Designing a small binder for the helix and strand edge of a bacterial acyl-CoA thioesterase

This site on the target, a bacterial acyl-CoA thioesterase, poses two chemical problems at once. A helix displays aromatic rings next to acidic side chains, so a binder has to cover greasy surface without stranding charges. Alongside it runs a strand whose backbone needs hydrogen-bond partners in the right register. All structures and binding effects here are computed estimates, untested by experiment.

Target sequence: MASNALSVKVRWSEADPAGIVFYPRFFEWFDLGTEALFESLGLPWPEMFPAERIVGVPIVKSGARFASPVRYGDEVRIQTTVSEVRQKTFRVEHEVSVAGRPCATGFEVRAWVAQPERAGGALAAKPIPAAVVARLRGESRL

Starting binder, 68 residues: GLWEAVKDKIKVGKDGRVEFLDMDPYEALKVLHERYPNATEIEVESRIEDGKLRVAIVFEAPKADLLQ

In the starting model, the binder's second helix lays Tyr26, Leu29, Leu32 and His33 against the target's Phe22, Tyr23, Pro24, Phe27 and Glu28. The binder's third strand pairs with the target strand from Val60 to Phe66. Every edit is to the binder, and each step is built on and compared with the current lead, initially this design.

Step 1. L29F/Y36F has a strongly negative predicted effect. Binder Leu29 sits against target Tyr23, Pro24 and Phe27, while binder Tyr36 makes a hydrogen bond involving backbone with Tyr23. The variant cannot be placed reliably on the target. A rigid ring at 29 may crowd the patch, but the hydroxyl at 36 disappears too.

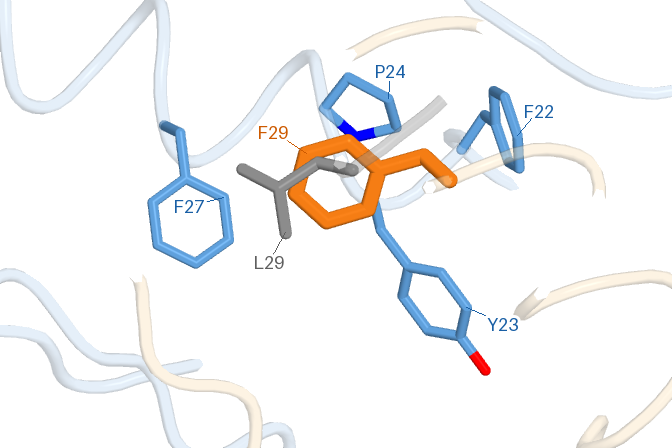
L29F near target Phe22, Tyr23, Pro24 and Phe27, with the old side chain gray, the new one orange and the target's residues blue. Only one of the repeated predictions is pictured each time, with dashes for its possible hydrogen bonds; the text follows the consensus of the predictions, so the two can differ.

Step 2. L29S/V44E is computed to be highly unfavorable. Binder Leu29 and Val44 both touch target Phe27, and no dependable binding arrangement emerges after the swap. A hydroxyl and a carboxylate are plausibly costly to bury against that ring.

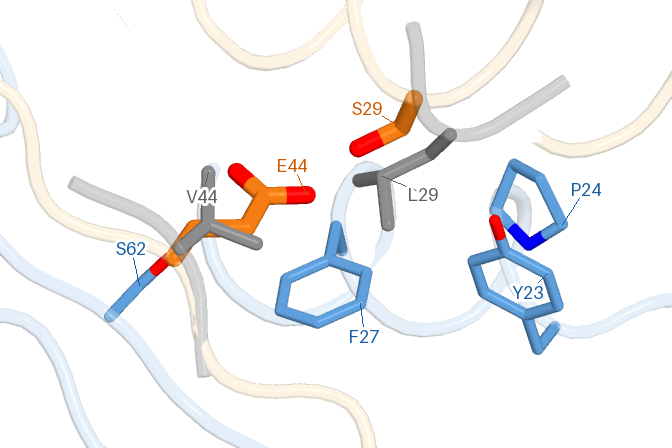
V44E and L29S beside target Tyr23, Pro24, Phe27 and Ser62.

Step 3. L29A/Y36R/A39V is expected to reduce affinity. Binder Ala29 reaches only target Pro24, giving up Tyr23 and Phe27. Arg36 merely grazes target Tyr23, without the former hydrogen bond, while Val39 keeps its contact there. Small gains elsewhere apparently fail to offset the thinner aromatic coverage.

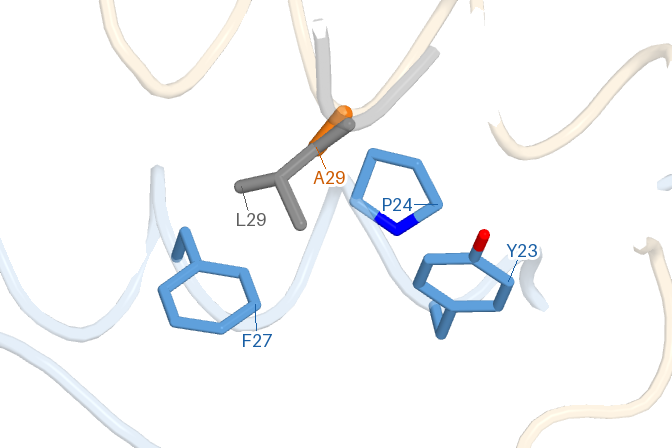
L29A with target Tyr23, Pro24 and Phe27.

Step 4. For T40Y/I42Y, the predicted effect is very negative. Binder Thr40 and Ile42 pair their backbones with target Phe66 and Ala64, and the isoleucine nestles among target Tyr23, Phe27 and Phe66. The variant's placement is uncertain, perhaps because the bulky rings keep the strands apart.

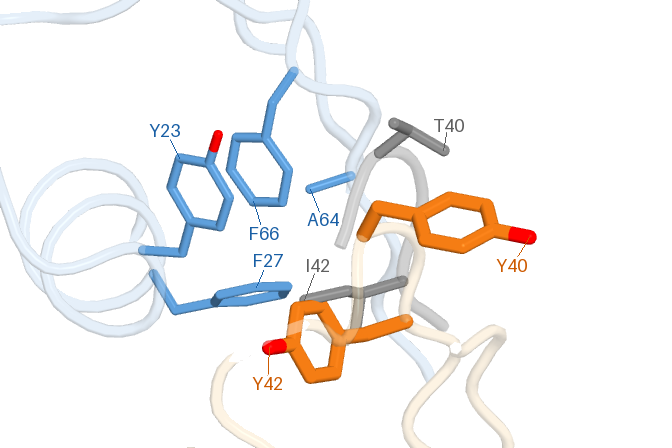
I42Y and T40Y near target Tyr23, Phe27, Ala64 and Phe66.

Step 5. L29A/L32A/Y36F is expected to reduce affinity sharply. All the replaced binder residues meet target Tyr23, and the model no longer settles on a credible complex. Trimming the leucines and removing a hydroxyl probably leaves too little to hold that region.

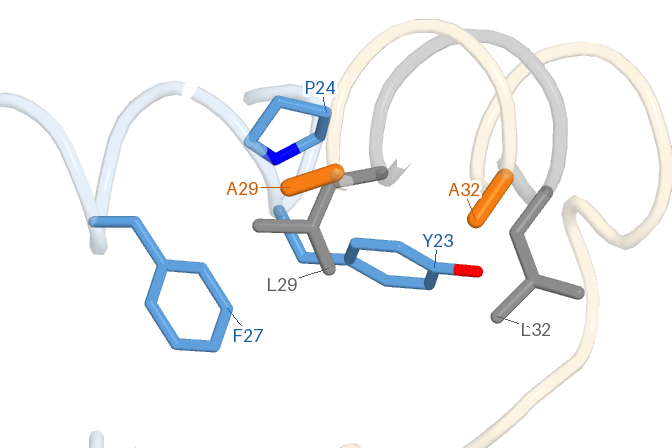
L29A and L32A beside target Tyr23, Pro24 and Phe27.

Step 6. L29M/H33I/E41I leaves predicted affinity essentially unchanged. Binder Met29 keeps leucine's partners, whereas Ile33 retains target Phe22 and Tyr23 but loses Pro24 and histidine's hydrogen bond. The binder shifts, and Ile41, previously a peripheral glutamate, engages target Tyr23 and Phe66. Gains and losses seem to cancel, and the starting design remains the current lead.

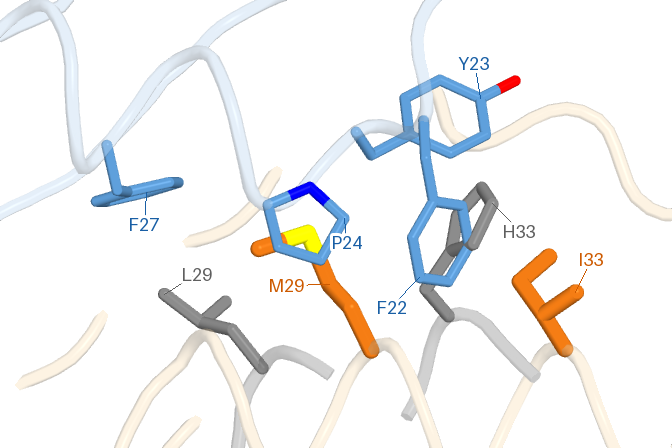
L29M and H33I with target Phe22, Tyr23, Pro24 and Phe27.

Step 7. L29F/E45Q is computed to be strongly unfavorable. Glutamine cannot reproduce binder Glu45's salt bridge with target Lys61, and the complex is too uncertain to read new contacts from. Sharing Phe29 with step 1 casts suspicion on that ring without isolating it.

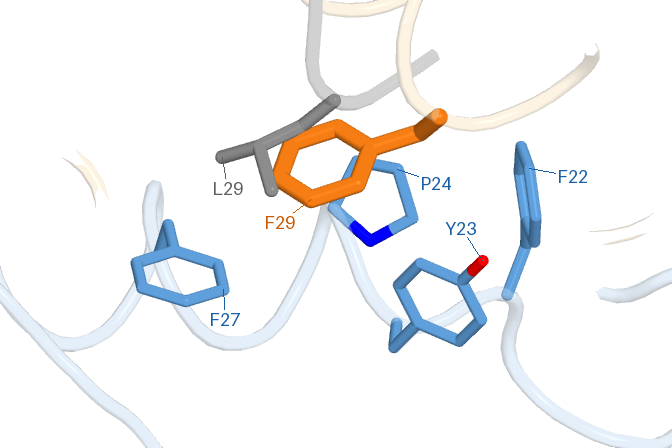
L29F among target Phe22, Tyr23, Pro24 and Phe27.

Step 8. Y26F/V44I is expected to enhance affinity greatly. Binder Phe26 keeps tyrosine's contacts with target Phe27 and Glu28 and adds Asp31 and Ile59. Binder Ile44 preserves the backbone pairing with target Ser62 and now rests against that residue as well as Phe27. Shedding a hydroxyl and adding a carbon probably tighten the nonpolar fit, although their shares cannot be separated. Binder Leu32's contact with target Tyr23 fades, as does binder Glu43's salt bridge with Lys61. This becomes the current lead.

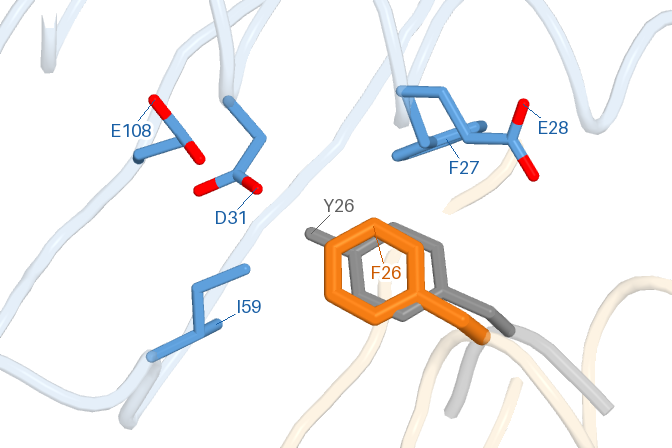
Y26F surrounded by target Phe27, Glu28, Asp31, Ile59 and Glu108.

Step 9. The predicted effect of F26R/E43V is strongly negative. Binder Arg26 forms a salt bridge with target Glu28 but abandons Phe27, Asp31 and Ile59. Val43 gains contact with target Lys61, while binder Ile44 loosens from Ser62. An exposed ion pair seems poor compensation for the ring's broad coverage.

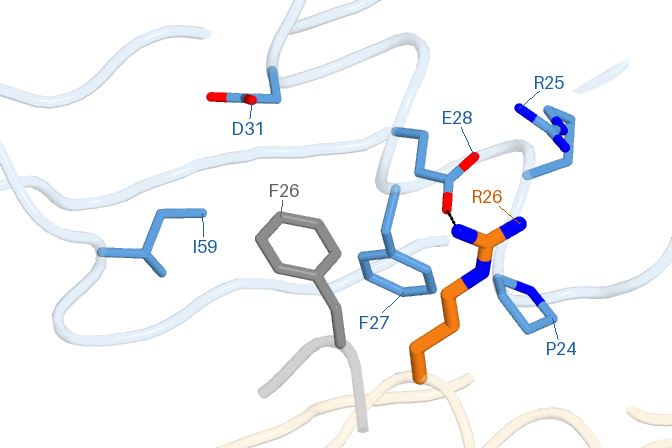
F26R near target Pro24, Arg25, Phe27, Glu28, Asp31 and Ile59.

Step 10. H33I/E43A is computed to be very unfavorable. Binder His33 covers target Phe22, Tyr23 and Pro24 and hydrogen-bonds to Tyr23, whereas Glu43 only skims the target strand. No trustworthy complex results. Losing histidine is the likelier cause, although step 6 accommodates Ile33 with different companions.

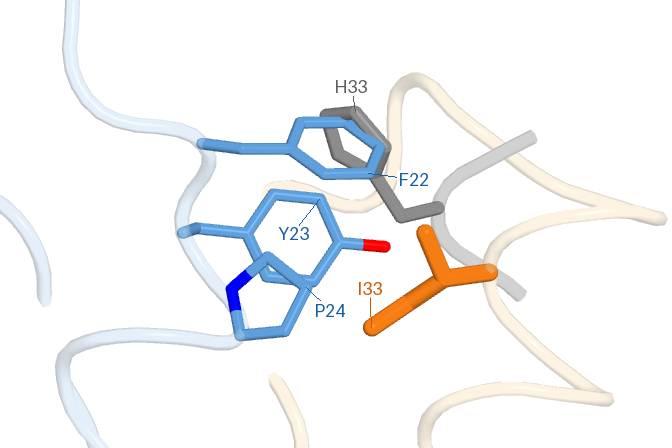
H33I beside target Phe22, Tyr23 and Pro24.

Step 11. L32Y/P37K/A39I is expected to reduce affinity substantially. Binder Tyr32 makes fuller contact with target Tyr23, Ile39 stays against it, and Lys37 remains as marginal as the proline. Binder Ile44 eases away from target Ser62, but other polar contacts appear, so the interface does not readily explain the large drop.

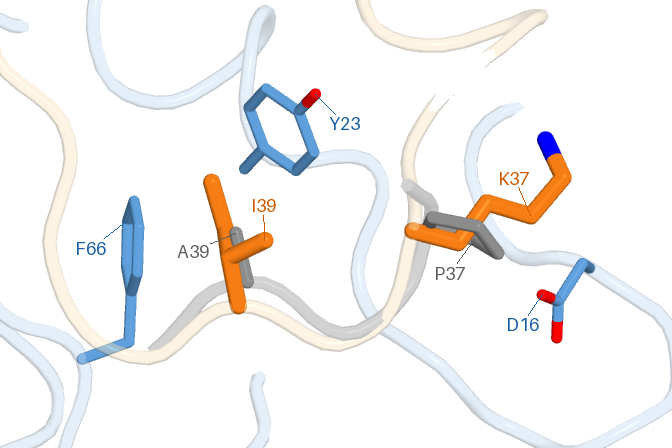
A39I and P37K with target Asp16, Tyr23 and Phe66.

Step 12. F26R/L29M/K30L comes out strongly unfavorable in the computation. Binder Arg26 now pairs with target Asp31, again surrendering the ring's nonpolar contacts. Met29 adds target Tyr23 and Leu30 leans on Pro24, but binder Thr40 loses its backbone bond to Phe66. As in step 9, charge pairing appears not to replace phenylalanine.

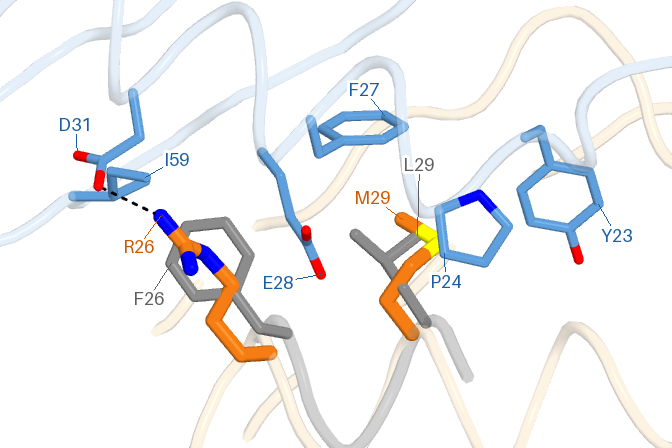
F26R and L29M near target Tyr23, Pro24, Phe27, Glu28, Asp31 and Ile59.

Step 13. With H33I/E41D/E45D, the predicted effect is heavily negative. Binder Glu41 and Glu45 lie against target Arg65 and Lys61, and aspartate keeps their charge with less reach. Histidine's hydrogen-bonding ring goes too. The binder's position is unresolved, so any of these could matter.

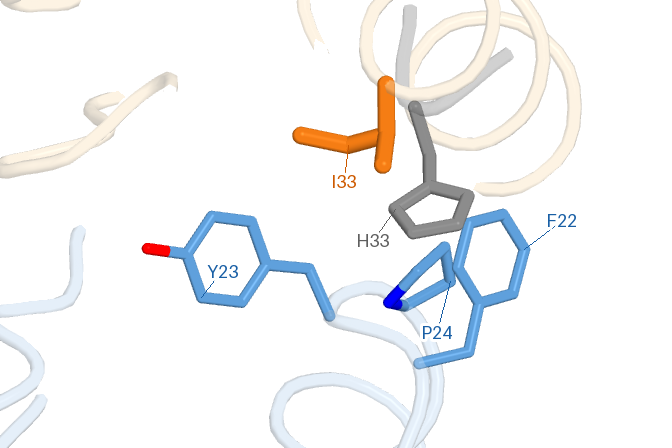
H33I next to target Phe22, Tyr23 and Pro24.

Step 14. L32F/E41R is computed to be unfavorable. Binder Phe32 improves contact with target Tyr23, but Arg41 puts a positive charge beside target Arg65, where glutamate was complementary. Repulsion is a reasonable explanation, though binder Ile44 also loses its close fit with Ser62.

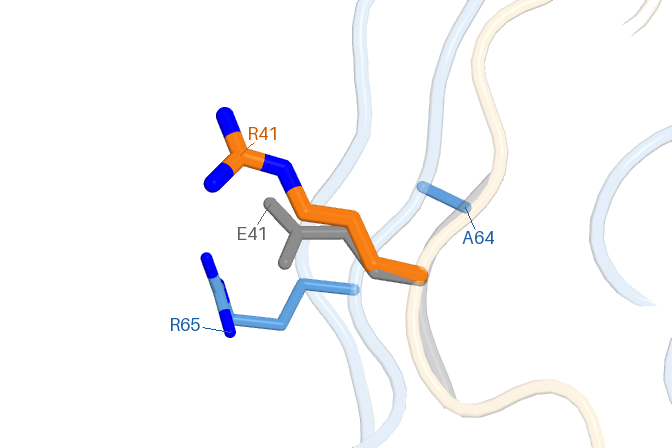
E41R beside target Ala64 and Arg65.

Step 15. F26D/L29Y/I42V is expected to cut affinity severely. All the original binder side chains touch target Phe27, and the variant has no convincing docked arrangement. Aspartate near target Glu28 and Asp31 may be repelled, tyrosine may crowd position 29, and valine may underfill position 42.

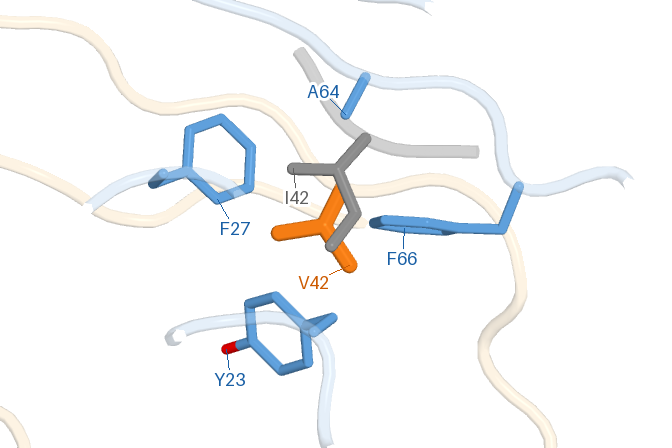
I42V with target Tyr23, Phe27, Ala64 and Phe66.

Step 16. I42L/E43R has a large negative predicted effect. Binder Leu42 keeps isoleucine's aromatic partners and its backbone bond to target Ala64, and Arg43 settles against target Gly63. These contacts do not explain the loss. Leucine's lower preference for strands, or a positive charge near target Lys61, might contribute.

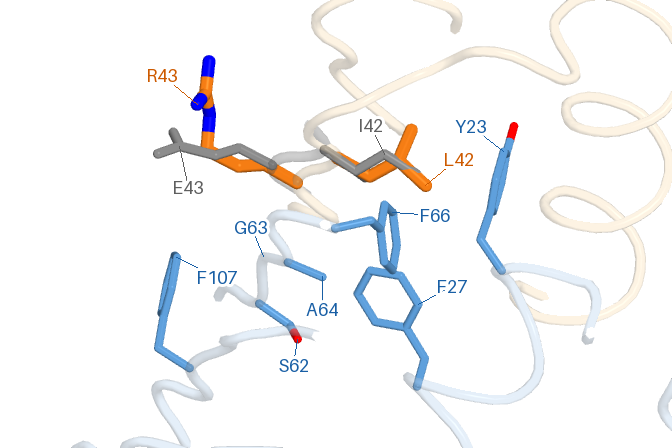
I42L and E43R near target Tyr23, Phe27, Ser62, Gly63, Ala64, Phe66 and Phe107.

Step 17. L2K/T40S/E60R is computed to be favorable. Binder Ser40 keeps threonine's backbone bond to target Phe66, and binder positions 2 and 60 have no consistent target contact before or after. Binder Glu45 even slips away from target Lys61. The contacts leave the gain unexplained, though the added positive charge could act at a distance. All the edits carry forward into the current lead.

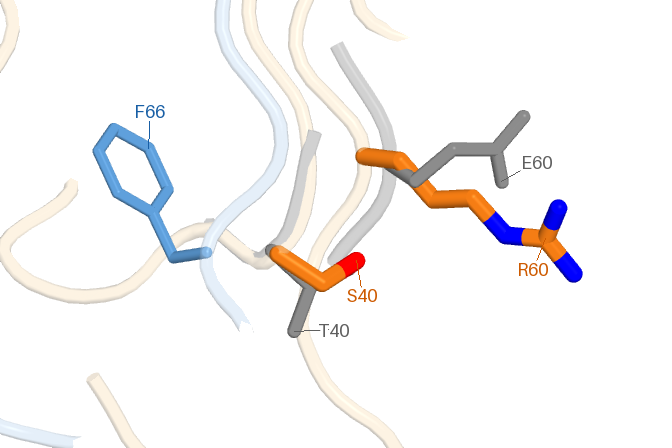
T40S and E60R, with target Phe66.

Step 18. L29M/E45L is expected to reduce affinity markedly. Binder Leu29 covers target Pro24 and Phe27, while Glu45 sits loosely by Val60 and Lys61. The model cannot position the variant with confidence. Since step 6 tolerates Met29, losing the acid near the lysine may matter, but the backgrounds differ.

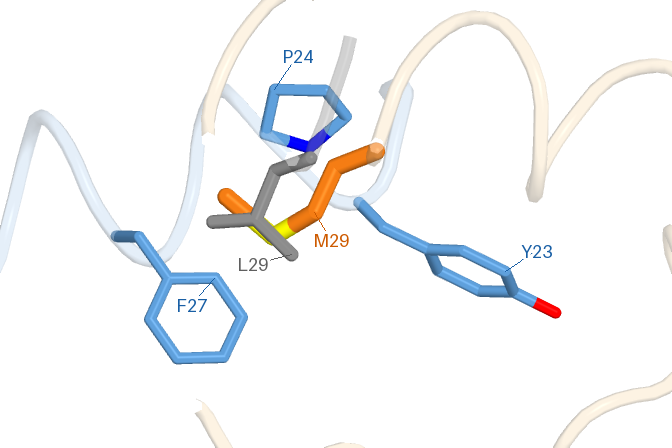
L29M beside target Tyr23, Pro24 and Phe27.

Step 19. For P25L/A39M, the predicted effect is strongly negative. Binder Leu25 gains contact with target Ile59 while binder Phe26 loses it, and binder Lys30's salt bridge with target Glu28 breaks. Met39 touches target Tyr23, as alanine did. The leucine may simply displace a more useful neighbor.

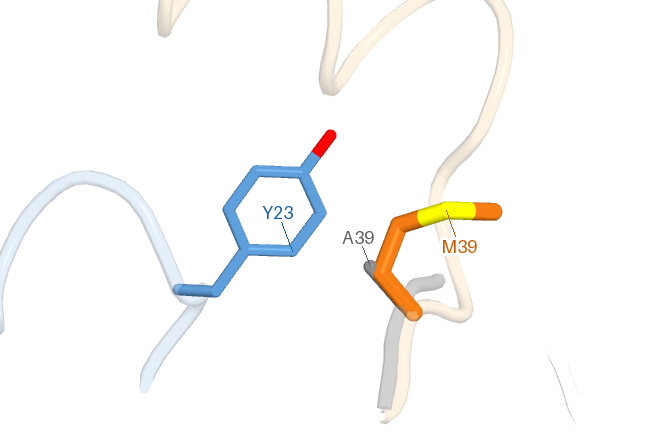
A39M against target Tyr23.

The best design overall is the one from step 17, carrying L2K/Y26F/T40S/V44I/E60R. Its modeled interface is confident, and it is predicted to bind far better than the start.

Final sequence: GKWEAVKDKIKVGKDGRVEFLDMDPFEALKVLHERYPNASEIEIESRIEDGKLRVAIVFRAPKADLLQ

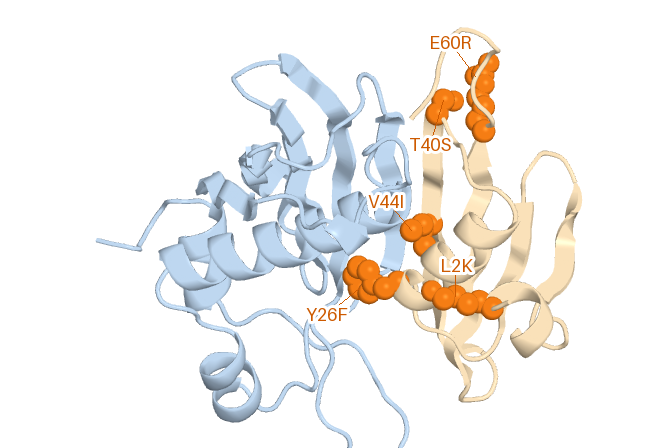
The whole final complex, with the target pale blue, the binder pale orange and side chains that differ from the start as orange spheres.

The predictions favor close nonpolar coverage of target Phe27 by binder Phe26, Leu29, Ile42 and Ile44, with Phe26 extending to target Ile59 and Ile42 to Tyr23 and Phe66. Around target Tyr23, they favor the hydrogen-bonding rings of binder His33 and Tyr36 and a small Ala39. Binder positions 40, 42, 44 and 46 pair their backbones with target Phe66, Ala64, Ser62 and Val60. At the margins, binder Lys30 and Glu41 complement target Glu28 and Arg65, and binder Ile48 meets target Leu123.

The computed results argue against charges at binder positions 26 and 44, aromatic or very small side chains at 29, replacing Ile42, enlarging Ala39, and arginine facing the target's basic strand residues. Because every step combines edits, these preferences are inferences, best supported where a pattern recurs.